# Reshaping a minibinder against a STAS/SEC14 domain-containing protein

Our starting design was a helical minibinder of 86 residues, with its second and third helices resting against a STAS/SEC14 domain-containing protein from Flavobacteriaceae. Every structure and every effect on binding here came from computation, not experiment.

The target: MTNRSTSHYNLIFFDSFVIAEAHENSVVTPEVVNENLKLVFDHFNGKEFTLISHRKYNYSLDLNVYTLKLIKKLRGIAIVSTDSGMKEKAALEQLAFHGSFAFFENLEDAKRWAGSMVTSKA

The starting binder: MSLEEVVEEYAGADIEDLSLEELKRAYLRIVFIAWEFIPFRSFVLRFARKYQRSRNSGRLDNPETMRRLLRELIRELREALEEEAQ

Backbone model:
């Protein structure tokens, strides 16, 4: 497990997934998302992984993030939030994402799901 | 931007000139803007499901199918706006 803090995110790296948590009061633009995805893809260096978006704080996501080339390279995304409005909005985000997409109310379920996604080839 | 402005923007748009990717982007942009207006959330979910079903069946690779979906979305959004105003 390796932690990396950027100006906008905490990135928590595991062997087969990464947890991304936007800082409180962070403005999450497509540019910010793209910069942090570069770091994530460099870390995994061709190894398969799943992204867990842990949404601890309310923020307005610019849905244009889903047009980013790096987003299209992701195998799967899990959204973690206890907010029911976030669950409904995540269903719309799923429309824009072509890979595996799941919503969870707790982080441990998301970690379990993300781990199973990569180990399927064993 | 208001829903009326979104409808008027695409009422004048030349949908026939849009590429497949532009058509998909327009559809999802309208859906995402409409989501911010609480009375329209059931409408949005219905059209979100139509998009998802068409994607799952492979029909969204056809530009004419995407144009029909976009025209249907715009037409029905206009109708929903008129009903809400009554």
């Amino acid at each position: 497990m390796t932690n990396r803090s950027t100006s906008h995110y905490n990135l928590i790296f595991f062997d087969s997934f990464v947890i991304a948590e936007a800082h409180e009061n962070s403005v999450v633009t497509p540019e910010v998302v793209n910069e942090n995805l570069k770091l994530v893809f460099d870390h995994f260096n061709g190894k398969e992984f799943t992204l867990i978006s842990h949404r601890k704080y309310n923020y307005s996501l610019d849905l244009n993030v889903y047009t980013l080339k790096l987003i299209k390279k992701l195998r799967g995304i899990a959204i973690v939030s206890t907010d029911s409005g976030m669950k409904e909005k995540a269903a719309l985000e799923q429309l824009a994402f072509h890979g595996s997409f799941a919503f969870f109310e707790n982080l441990e379920d998301a970690k379990r799901w993300a781990g199973s996604m990569v180990t399927s080839k064993a | 931007m208001s829903l009326e402005e979104v409808v008027e923007e695409y009422a004048g748009a030349d949908i026939e000139d849009l590429s497949l990717e532009e058509l998909k982007r327009a559809y999802l942009r309208i859906v995402f803007i409409a989501w911010e207006f609480i009375p329209f959330r059931s409408f949005v979910l219905r059209f979100a499901r139509k998009y998802q079903r068409s994607r799952n069946s492979g029909r969204l690779d056809n530009p004419e199918t995407m144009r029909r979906l976009l025209r249907e979305l715009i037409r029905e959004l206009r109708e929903a706006l008129e009903e809400e105003a009554q």

From binder helix 2, L28 lay against target L95 and A96, while V31, F32 and W35 gathered around target L92. F32 also reached target L63, and W35 target E88. From helix 3, V44 met target L92, Q52 and R55 met target L95, and R55 hydrogen-bonded to the target backbone at Q94 and L95.

Each trial made substitutions in the baseline, meaning the best binder so far.

## Trial 1

Engineered into the starting design, W to G at position 35 and A to Q at position 80 were predicted to loosen binding greatly. W35 had covered target E88 and L92, whereas position 80, on helix 4, had no lasting target contact. The variant could not be placed reliably, plausibly because glycine removed a broad surface and destabilized the helix.

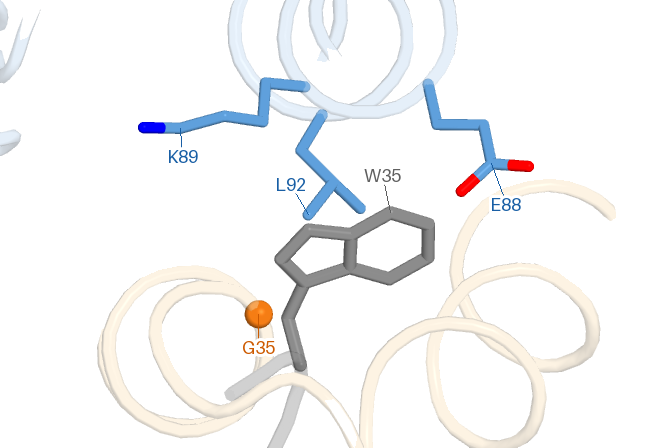
W to G at position 35 is shown with target E88, K89 and L92, with the old side chain gray, the new residue orange and the target blue. Throughout, dashed lines are the polar contacts of just the one model drawn; only those that persist from model to model count as bonds in the text.

## Trial 2

K to R at position 24, R to K at position 25 and F to S at position 32 left the design a stronger predicted binder. The binder shifted, and S32 traded phenylalanine's hydrophobic contacts for contact with target D62 and a hydrogen bond to the target's L63 backbone. K25 newly engaged target N64, including a backbone hydrogen bond, while R24 only grazed it.

Binder L28 left target L95 and settled against L63 and N64, and binder L45 reached target L92. The small serine may have allowed this reseating, though no substitution was tested alone. All three entered the baseline.

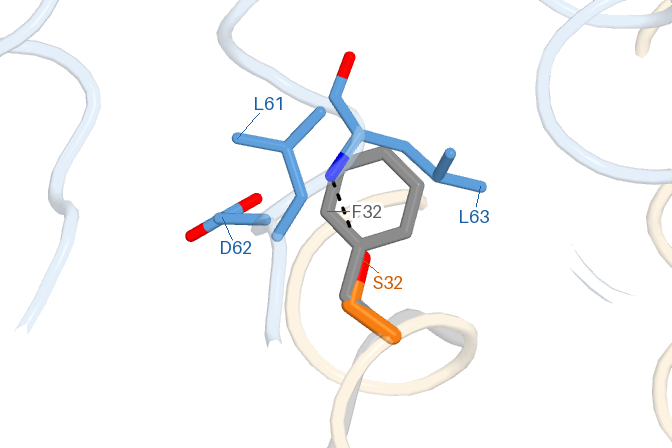
F to S at position 32 appears with target L61, D62 and L63, the old binder laid onto the new pose.

## Trial 3

According to the prediction, the variant with K to Q at position 25 and S to F at position 32 bound worse than the baseline. Phenylalanine met target L63, L92 and A96, but both positions lost their hydrogen bonds. The binder shifted again, undoing the recent gains at its L28 and L45. Extra hydrophobic bulk apparently did not compensate.

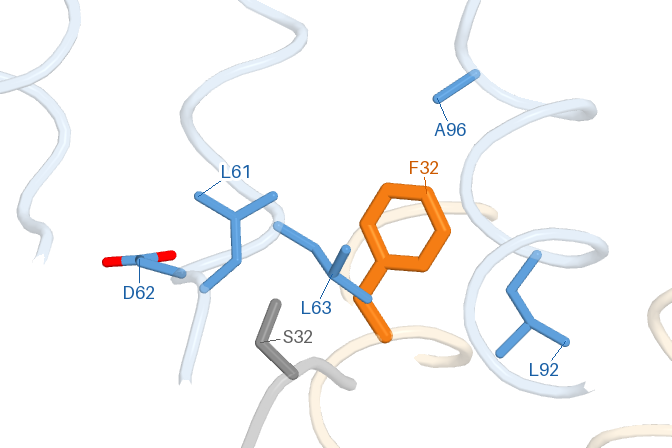
S to F at position 32 is drawn with target L61, D62, L63, L92 and A96.

## Trial 4

The computed effect of W to F at position 35 with E to D at position 36 was unfavorable for binding. F35 kept tryptophan's partners, target E88, K89 and L92. D36 retained a hydrogen bond to target S60 and added a salt bridge to K89, while binder V31 replaced V44 against target L92. These contacts did not explain the decline.

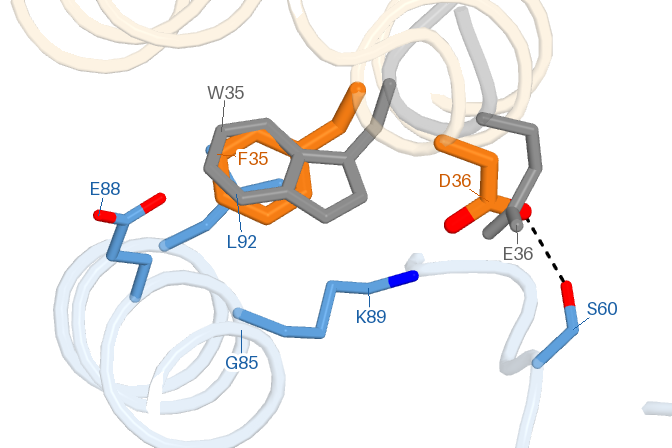
W to F at position 35 and E to D at position 36 appear with target S60, E88, K89 and L92.

## Trial 5

With S to T at position 32, R to E at position 41 and A to V at position 48, the binder was expected to associate far less readily. No dependable arrangement emerged. R41 had formed a salt bridge with target E88, so glutamate probably introduced repulsion, although the two branched replacements could also have contributed.

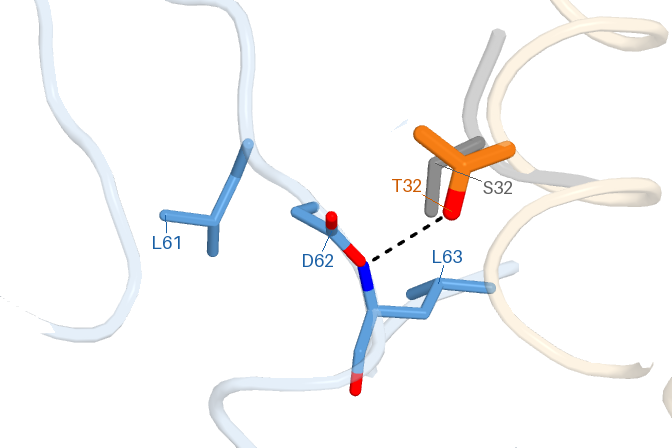
S to T at position 32 is shown beside target L61, D62 and L63.

## Trial 6

The binder bearing L to F at position 28 and R to N at position 29 was predicted to stick far worse than the baseline. Its placement became uncertain. R29 had merely brushed target D62 and N64, whereas L28 had nestled against L63 and N64, where a rigid ring may have fitted poorly.

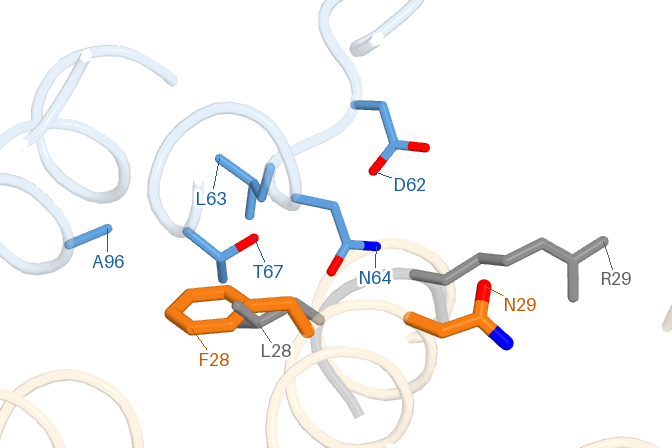
L to F at position 28 and R to N at position 29 appear with target D62, L63, N64, T67 and A96.

## Trial 7

Built into the baseline, R to L at position 29 and A to M at position 48 greatly tightened predicted binding. A48 had scarcely reached target L92 and L95; methionine lay against both, and against target L63 and A96. Position 29 stayed marginal, and binder S32 lost its contact with target D62.

The long, flexible methionine probably filled a hydrophobic gap, though its effect was not isolated. Both substitutions were carried forward.

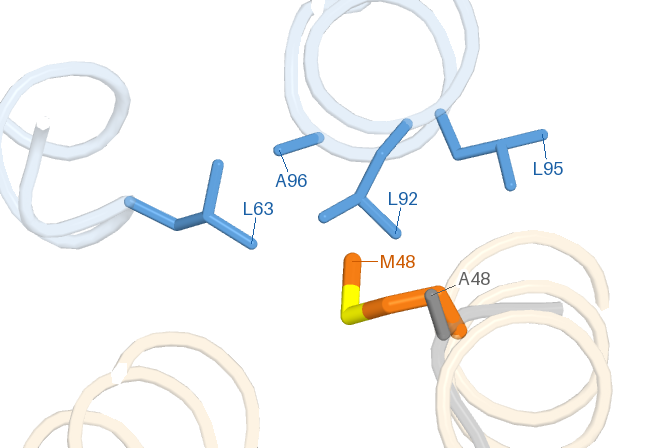
A to M at position 48 is shown with target L63, L92, L95 and A96.

## Trial 8

S to V at position 32, R to N at position 41 and R to K at position 49 left a far weaker predicted binder. The model found no reliable fit. Valine lacked serine's hydroxyl for bonding to the target's L63 backbone, and asparagine lacked the charge for pairing with target E88. Either loss could have mattered, as could disturbing R49's contact with target L95.

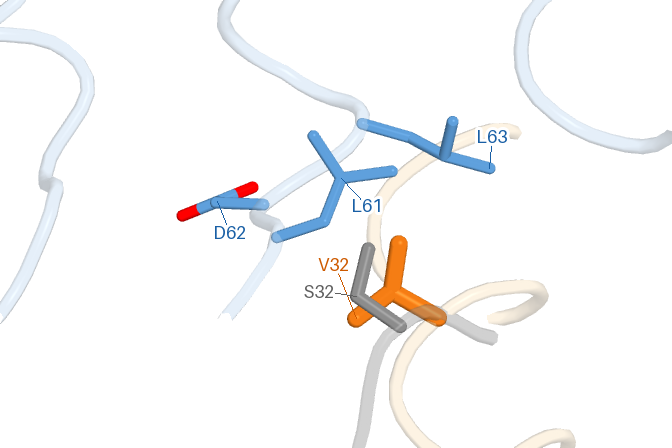
S to V at position 32 appears beside target L61, D62 and L63.

## Trial 9

By the prediction, the variant with L to Y at position 28 and V to I at position 44 bound far worse than the baseline. Y28 kept target L63 and N64 and added T67, while I44 loosened its hold on target L92. Binder V31 gained target L63 and L92, but M48 lost L63. The larger side chains perhaps disturbed the seating, though the contacts hardly explained so large a decline.

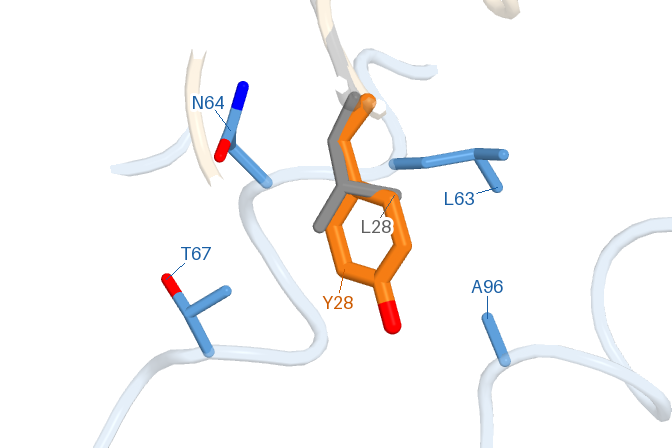
L to Y at position 28 is drawn with target L63, N64, T67 and A96.

## Trial 10

For L to T at position 28 with R to Y at position 55, the modelled effect on binding was strongly unfavorable. No convincing complex emerged. Threonine offered less hydrophobic surface to target L63, and tyrosine was unlikely to reproduce arginine's hydrogen bonds to the target backbone at L95 and A96.

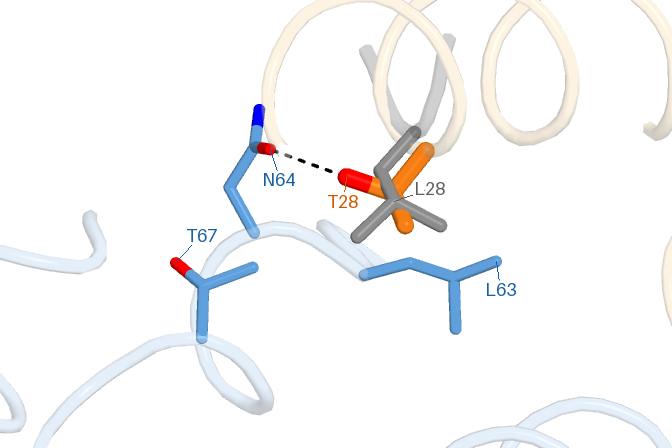
L to T at position 28 appears with target L63, N64 and T67.

## Trial 11

With F to V at position 43 and V to A at position 44, the binder was expected to associate more readily. Position 43 had no stable target contact either way. A44 only skimmed target L92, which binder L45 also left, while binder V31 gained target L63.

The contacts offered no clear explanation, although less bulk may have let the helices settle better. This pair joined the baseline.

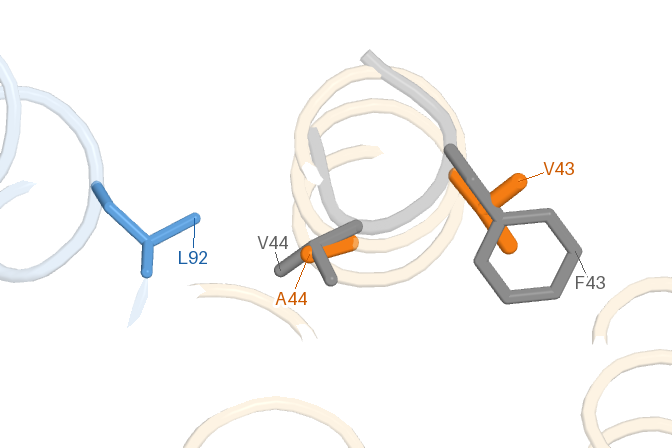
V to A at position 44 and F to V at position 43 are shown with target L92.

## Trial 12

The binder bearing K to Y at position 25, L to P at position 29 and S to F at position 32 was predicted to stick far worse. It could not be positioned with confidence. Proline probably distorted helix 2, while the other substitutions replaced the residues that hydrogen-bonded to target N64 and L63.

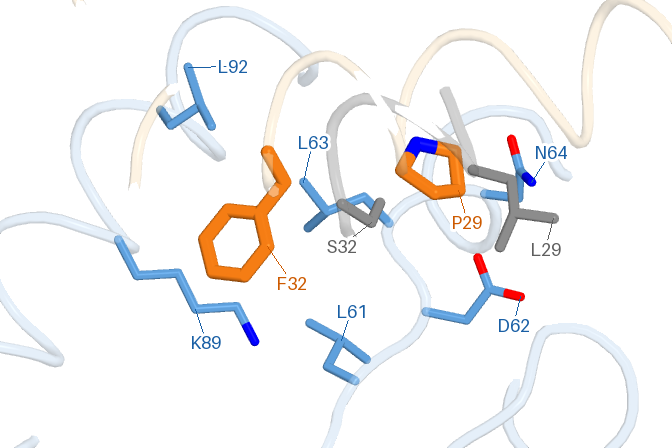
S to F at position 32 and L to P at position 29 appear with target L61 through N64, K89 and L92.

## Trial 13

Introduced into the baseline, S to A at position 32 and A to L at position 44 sharply loosened predicted binding. A32 lost the backbone hydrogen bond and only brushed target L61 and L63. L44 found no steady partner despite its size. Binder V31 gained target L92, but R55 lost target H98. The missing hydroxyl, the added bulk or both may have been responsible.

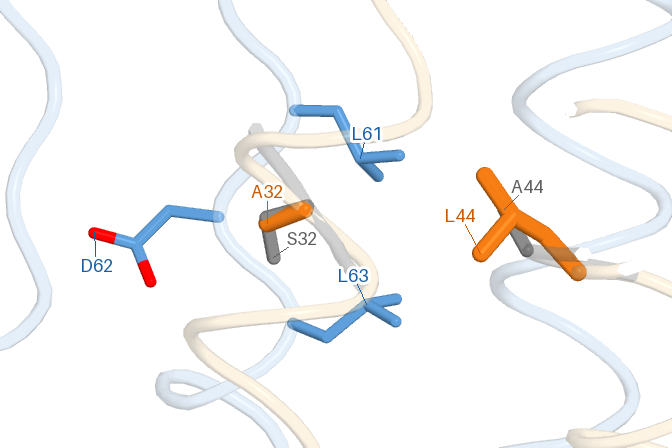
S to A at position 32 and A to L at position 44 appear with target L61, D62 and L63.

## Trial 14

L to Y at position 28, M to V at position 48 and Q to F at position 52 made a much weaker predicted binder. Its position on the target was unresolved. Valine probably could not match methionine's reach across target L92, L95 and A96, and the new rings may have crowded target L63 and L95.

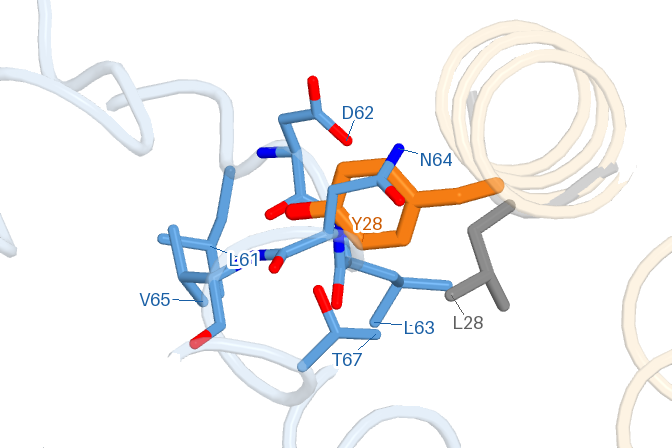
L to Y at position 28 is shown with target L61 through V65 and T67, the variant laid onto the baseline's pose.

## Trial 15

According to the prediction, the variant with E to A at position 82 and E to R at position 83 bound about as well as the baseline. Both positions lay on helix 4, without lasting target contacts before or after, which likely explained why their charge mattered little. The baseline stayed unchanged.

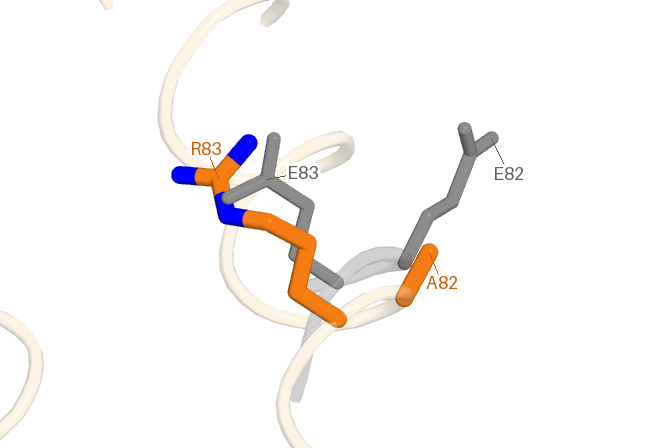
E to A at position 82 and E to R at position 83 appear with no target residue close enough to draw.

## Trial 16

The computed effect of R to T at position 24 with S to W at position 32 was highly unfavorable for binding. T24 remained peripheral, grazing target N64 and T67. W32 lay against target L61 and L63, and hydrogen-bonded to the backbone of L61 instead of L63. A bond from so bulky a side chain was apparently no substitute for serine's.

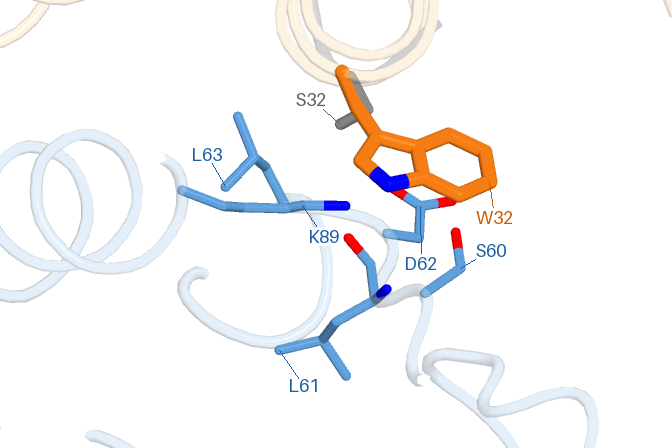
S to W at position 32 is drawn with target S60 through L63 and K89.

## Trial 17

With K to R at position 25, L to T at position 28 and R to K at position 41, the binder was expected to associate far less readily. No trustworthy placement emerged. Charges were conserved, making the loss of leucine against target L63 and N64 a reasonable suspect, though lysine and arginine also differ in reach and bonding geometry.

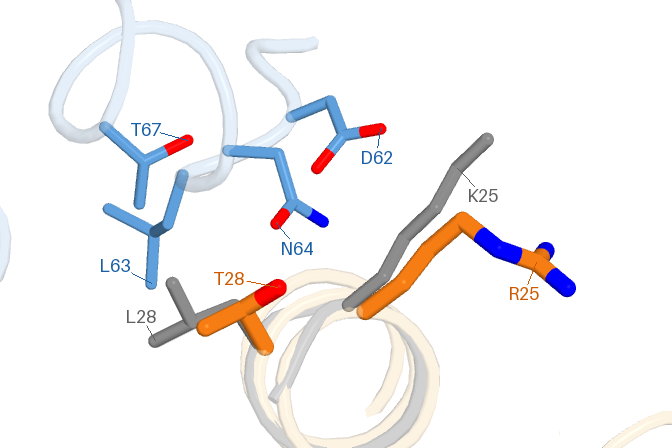
L to T at position 28 and K to R at position 25, laid onto the baseline's pose, appear with target D62, L63, N64 and T67.

## Trial 18

The binder bearing K to F at position 25 and L to V at position 29 was predicted to stick far worse than the baseline. The model left its placement in doubt. Replacing K25 may have disrupted the contact with target N64, and valine, less suited to helices than leucine, may have unsettled helix 2.

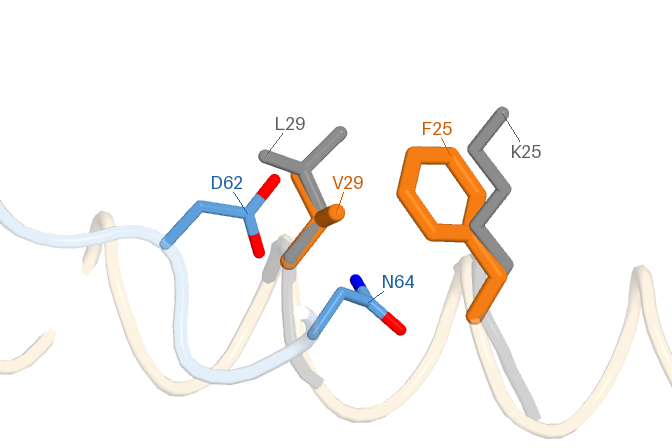
K to F at position 25 and L to V at position 29, laid onto the baseline's pose, appear with target D62 and N64.

## What this target wanted

The best design came from trial 11 and was predicted to bind far better than the start, with a confidently modelled interface. It carried R24, K25 and S32 from trial 2, L29 and M48 from trial 7, and V43 and A44 from trial 11.

The final binder: MSLEEVVEEYAGADIEDLSLEELRKAYLLIVSIAWEFIPFRSVALRFMRKYQRSRNSGRLDNPETMRRLLRELIRELREALEEEAQ

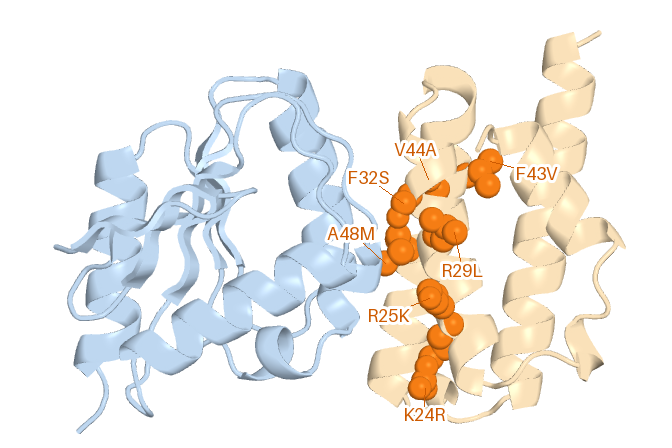
The final complex is shown with the target pale blue, the binder pale orange and side chains that differ from the start as orange spheres.

So what did the predictions favor? On binder helix 2, they favored K25 against target N64, the aliphatic L28 and V31 against target L63, and a small hydrogen-bonding serine at position 32 by the L63 backbone. The binder's broad W35 and flexible M48 covered the target helix around L92, with Q52 against target L95. Charged residues completed the interface: binder E36 paired with target K89, binder R41 with target E88, and binder R55 bonded to the target backbone at L95 and A96.

The predictions disfavored variants with aromatics or threonine at position 28, any tested replacement for S32 or W35, larger side chains at position 44, or glycine or proline within helix 2. Variants that gave up K25, R41, M48 or R55 also fared worse. Because substitutions always came in groups, each of these preferences remained an inference.